The target was a thioredoxin-like fold domain-containing protein from Candidatus Micrarchaeota, possibly one domain of it.

Target sequence: MDPIFIEVITSPNCPHSPKALKVAREIITKCKFPVILQESSIITEEGQIRAYEFNVDSTPAILINGRVAFVGVPTADELRNAVMEVKEKEEDRNTYFF

Starting minibinder, 90 residues: PGPTQDEALDFLREFRRALLAVVPDEQDRLTVAARLRAYFNEVEDVPPDRFNRAHGLRVSRKLALLADEFGGGAPAPRSVVERLLRRALQ

All structures and binding outcomes here were predicted by a model, and none was measured experimentally.

The binder sat mainly on its second helix. That helix's Leu30, Ala34, Arg35 and Ala38 covered a nonpolar patch formed by target Pro3, Phe5 and Ile36, while its Arg37, Asn41, Glu42, Glu44 and Asp45 made salt bridges or hydrogen bonds. Helix 1 reached target Asp2 and Phe98, and helix 3 offered basic side chains to target Glu46 and Glu53. This design was the first parent, the running best on which each candidate was built and against which it was judged.

## Candidate 1: A34Y+R37N

A34Y+R37N, in helix 2, was far inferior to the parent by the score. Binder Ala34 had nestled among target Pro3, Phe5 and Ile36, and binder Arg37 had formed salt bridges with target Asp2 and Glu90. The variant could not be placed reliably. Tyrosine may have crowded the patch, and neutral asparagine could not replace the salt bridges, but these effects were not separated.

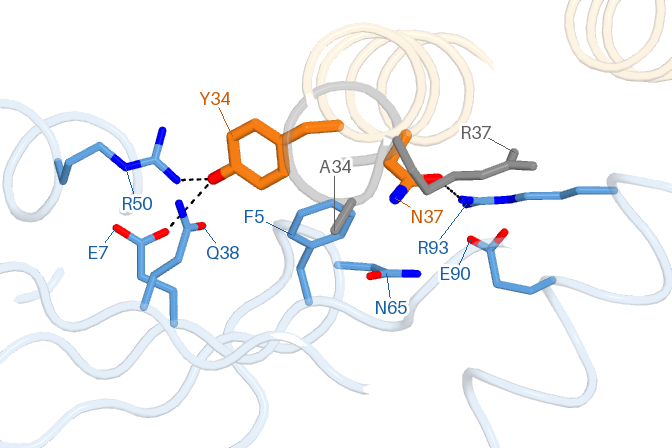
A34Y+R37N, with old side chains in gray, new ones in orange, and target residues including Phe5, Asn65 and Glu90 in blue. The close-ups each come from a single predicted structure, whose polar contacts are dashed; the description keeps to bonds found in a majority of the models.

## Candidate 2: A38Q+E42D

By the score, the helix 2 pair A38Q+E42D was greatly inferior. Binder Ala38 had rested against target Phe5 and Asn65, while binder Glu42 had paired with target Arg50 and lain against Phe54 and Gly66. No dependable complex emerged. Glutamine may have been too bulky, or aspartate too short.

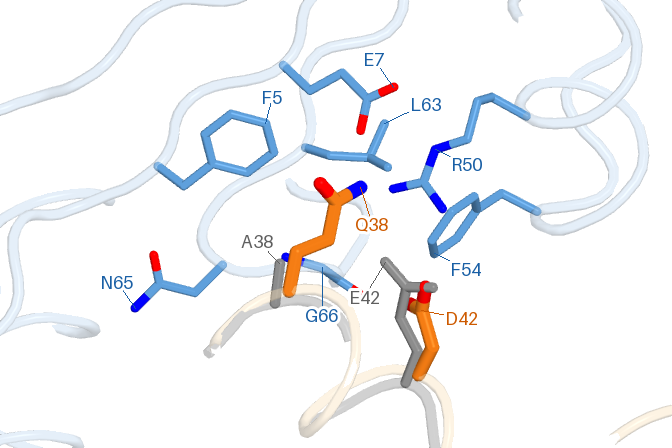
A38Q+E42D laid onto the parent's pose, near target Phe5, Arg50, Phe54 and Asn65.

## Candidate 3: E42D+D45E

E42D+D45E kept both helix 2 charges and was far inferior by the score. Binder Glu42 and Asp45 had formed salt bridges with target Arg50 and Arg67, respectively, and the variant's placement was uncertain. With charge unchanged, side-chain length probably mattered at one or both positions.

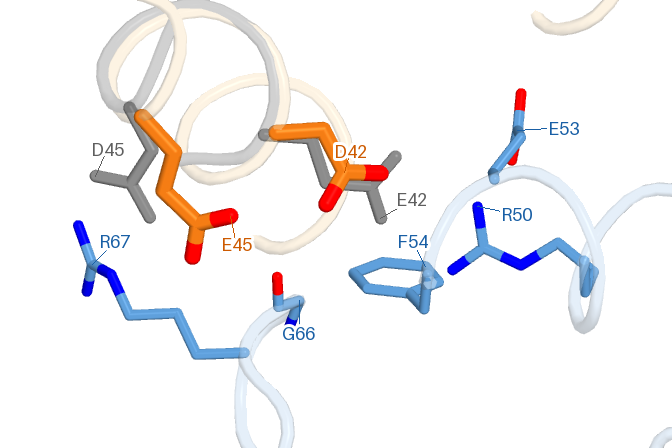
E42D+D45E overlaid on the parent's pose, with target Arg50, Phe54 and Arg67.

## Candidate 4: E42Q

E42Q alone proved much inferior by the score. Glutamine preserved the size of binder Glu42 but removed its charge, and no convincing pose remained. This suggested that the salt bridge to target Arg50 outweighed any repulsion from nearby target Glu53.

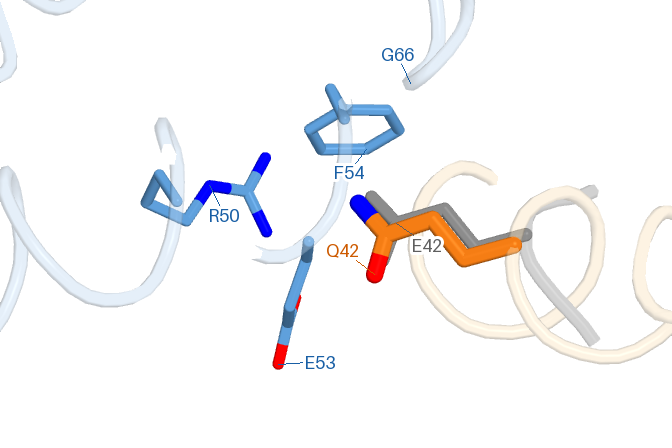
E42Q beside target Arg50, Glu53, Phe54 and Gly66.

## Candidate 5: T31V

T31V, in helix 2, was superior by the score and became the parent. Binder Thr31 had only grazed target Ile36, whereas valine packed against it. Exchanging a hydroxyl for a methyl group probably suited this nonpolar neighbor while preserving the branched shape.

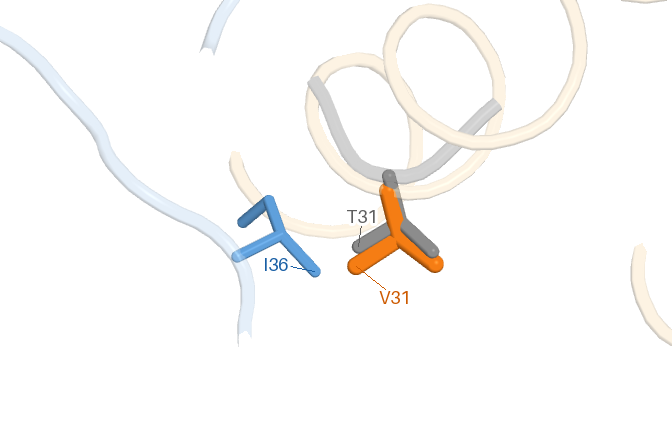
T31V next to target Ile36.

## Candidate 6: N41S

Against the new parent, N41S was far inferior by the score. In helix 2, binder Asn41 had hydrogen-bonded to target Glu90 and the backbone of target Asn65, and leaned on Arg67. The variant lacked a reliable pose, plausibly because serine was too short to span those partners.

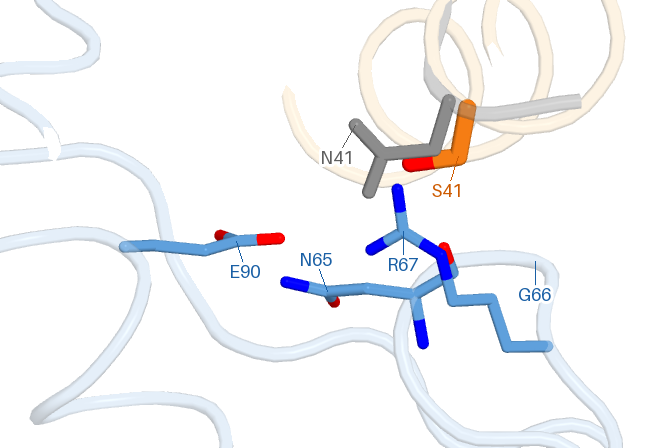
N41S laid onto the parent's pose, among target Asn65, Gly66, Arg67 and Glu90.

## Candidate 7: L30T

The substitution L30T was inferior by the score, and by a wide margin. Binder Leu30, in helix 2, had covered target Pro3, and with threonine the binder could not be positioned confidently. The shorter, more polar side chain likely gave up that hydrophobic contact.

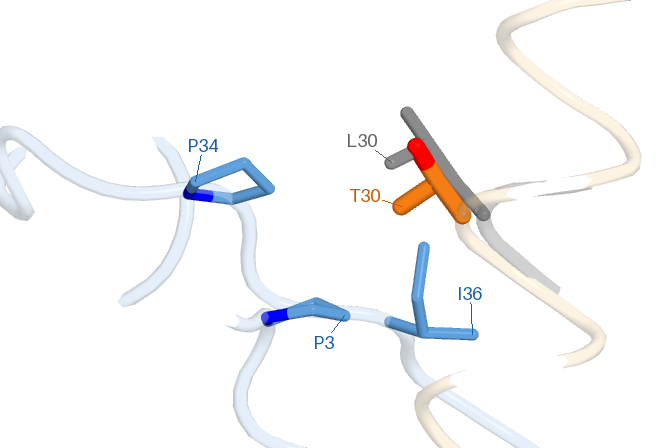
L30T near target Pro3, Pro34 and Ile36.

## Candidate 8: L30S+Y39Q

L30S+Y39Q, both in helix 2, was also far inferior by the score. Binder Tyr39 had merely brushed target Arg50, whereas binder Leu30 had sat against target Pro3. No trustworthy arrangement was found. Losing leucine was the likelier cause given L30T, though Y39Q could have contributed.

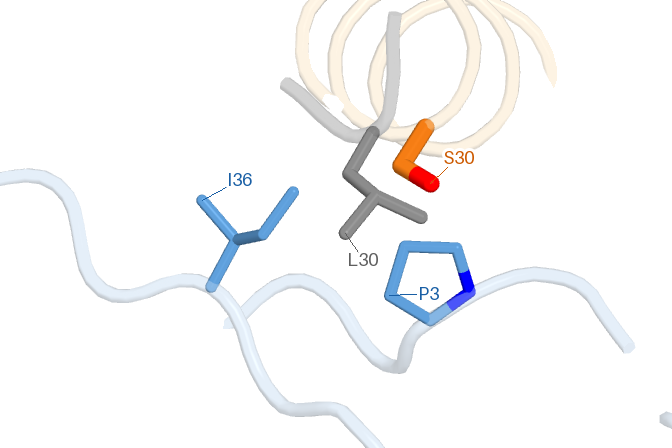
L30S with target Pro3 and Ile36.

## Candidate 9: A38T

By the score, A38T was much inferior to the parent. The fit of binder Ala38 against target Phe5 and Asn65 gave way to an uncertain pose. There appeared to be little room beyond a methyl group here, consistent with the earlier candidate containing A38Q.

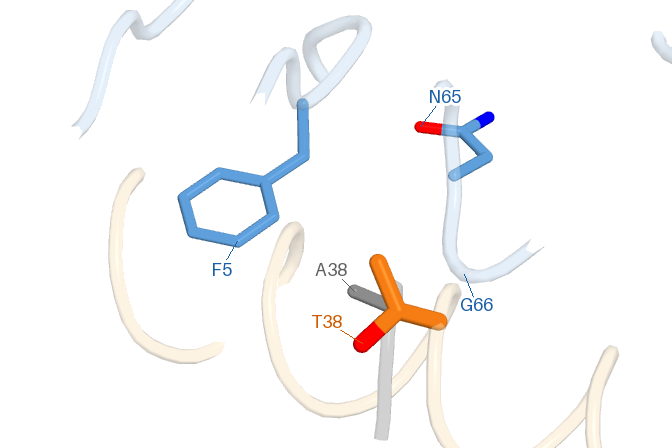
A38T beside target Phe5, Asn65 and Gly66.

## Candidate 10: R37F

R37F came out far inferior by the score. In this parent, binder Arg37 had paired with target Asp2 and rested on target Phe97. The variant had no dependable placement. Phenylalanine could offer packing but no salt bridge, so a long, positive side chain seemed important.

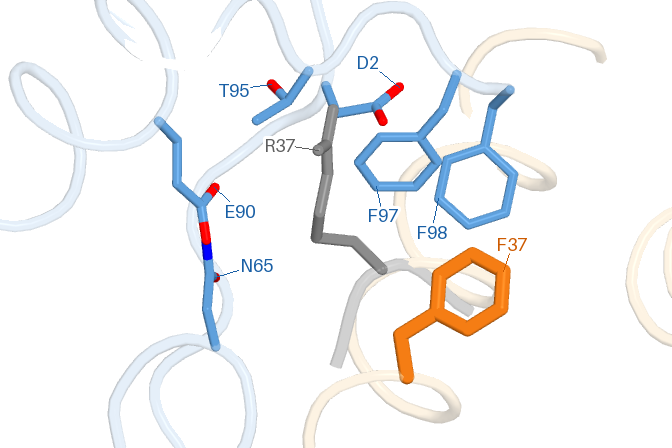
R37F overlaid on the parent's pose, near target Asp2, Glu90, Phe97 and Phe98.

## Candidate 11: E44R

The helix 2 charge reversal E44R was inferior by the score. Binder Glu44 had formed a salt bridge with target Arg93, and arginine instead put two positive charges close together. The binder still docked in the model, and the switch from attraction to repulsion probably explained the decline.

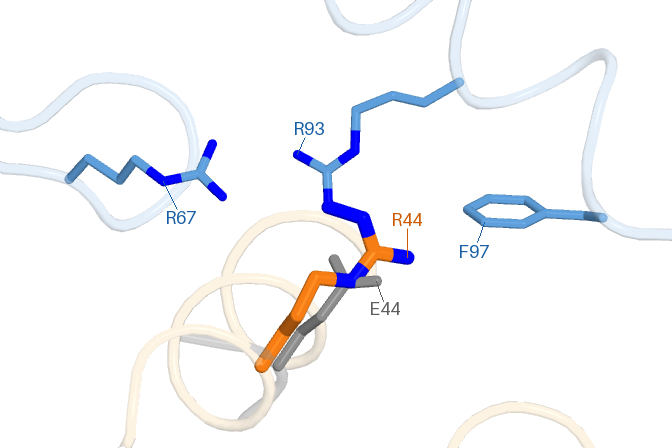
E44R with target Arg67, Arg93 and Phe97.

## Candidate 12: E42R+R61N

E42R+R61N, spanning helices 2 and 3, was greatly inferior by the score. Binder Glu42 and Arg61 had made salt bridges with target Arg50 and Glu46, respectively. Neither replacement could preserve its pairing, and the pose became unreliable. Given E42Q, losing the acid may have sufficed, leaving the effect of R61N unknown.

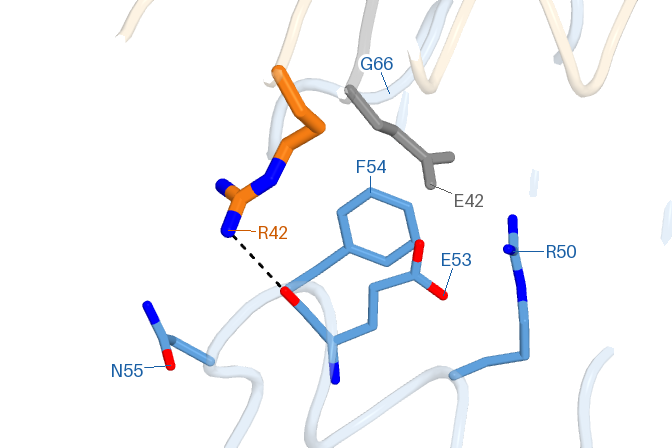
E42R near target Arg50, Glu53 and Phe54.

## Candidate 13: R35K+L65Q

R35K+L65Q was superior by the score, and both substitutions were carried forward with T31V. In helix 2, binder Lys35 kept arginine's packing against target Phe5 and added a hydrogen bond to target Gln38. In helix 3, binder Leu65 had made no steady contact, while glutamine lightly touched target Glu46. Either polar contact might have helped, but neither substitution was tested alone.

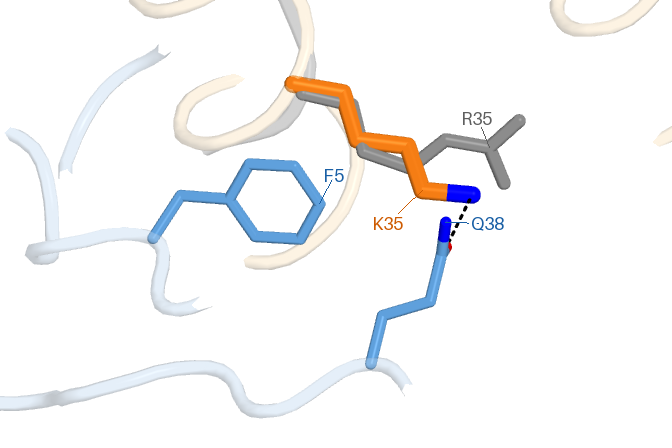
R35K beside target Phe5 and Gln38.

## Candidate 14: L30M+R58Y

Compared with this parent, L30M+R58Y was far inferior by the score. Binder Leu30 had contacted target Pro3, and binder Arg58, in helix 3, had lain against target Glu53. The new complex was too uncertain to interpret. Methionine, though hydrophobic, may have lacked leucine's fit, or tyrosine may have suited the acidic neighbor poorly.

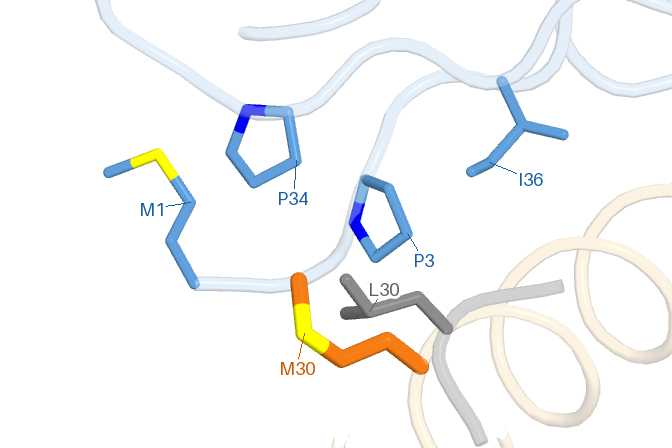
L30M among target Met1, Pro3, Pro34 and Ile36.

## Candidate 15: A33R

By the score, A33R in helix 2 was superior, and it joined the parent. Binder Ala33 had scarcely reached target Asp2 and Pro3. Arginine packed against both, formed a salt bridge with Asp2 and hydrogen-bonded to the backbone of target Met1. These gains apparently outweighed the loss of packing between binder Arg37 and target Phe97.

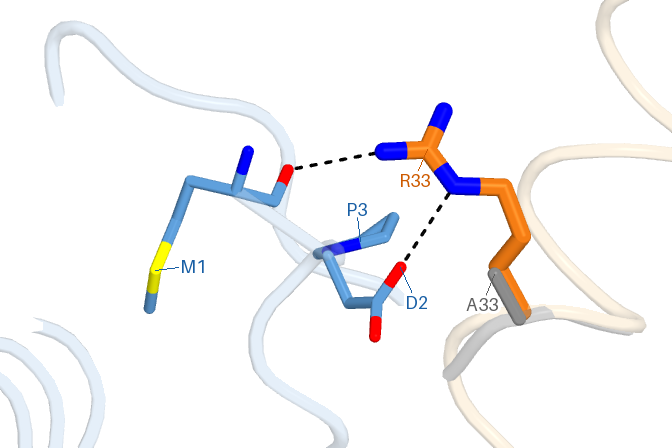
A33R with target Met1, Asp2 and Pro3.

## Candidate 16: A34V+K35N

A34V+K35N proved far inferior by the score. Binder Ala34 had fitted against target Pro3, Phe5 and Ile36, and binder Lys35 had engaged target Phe5 and Gln38. No reliable pose was obtained. Valine may have crowded the patch, as suspected for tyrosine, or asparagine may have lacked lysine's reach.

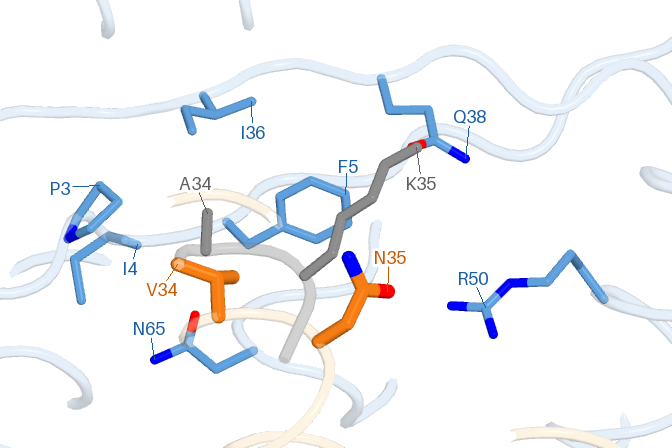
A34V+K35N near target Pro3, Phe5, Ile36 and Gln38.

## The final design

The best design was candidate 15, carrying T31V+A33R+R35K+L65Q. It was far superior to the start by the score, and its interface was confidently predicted. In that model, binder Gln65 hydrogen-bonded to target Glu46, and binder Arg13 rested against target Phe97.

Final sequence: PGPTQDEALDFLREFRRALLAVVPDEQDRLVVRAKLRAYFNEVEDVPPDRFNRAHGLRVSRKLAQLADEFGGGAPAPRSVVERLLRRALQ

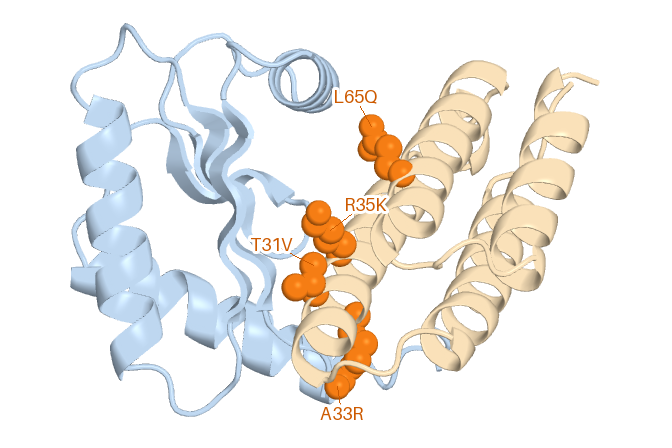
The whole final complex, with the target in pale blue, the binder in pale orange, and side chains that differ from the start as orange spheres.

## What this target wants from a binder

The predictions favored an interface carried by helix 2, fitted closely to target Pro3, Phe5 and Ile36. That meant leucine at binder position 30, valine at 31, and small alanines at 34 and 38, although Ala34 was never changed alone.

Around this patch, they favored matched polar groups with enough reach. Binder Arg33 and Arg37 met target Asp2, and binder Asn41 linked the target's Asn65 backbone and Glu90. Binder Glu42, Glu44 and Asp45 faced target Arg50, Arg93 and Arg67, respectively, with the clearest evidence for the two glutamates. Binder Lys35 and Gln65 were favored as a pair, reaching target Gln38 and Glu46.

The predictions argued against added bulk at binder position 38 and probably 34, short polar residues at 30, a shortened side chain at 41, and removing or reversing the charges at 37, 42 and 44. Gains in predicted binding came with keeping those anchors and adding complementary contacts beside them.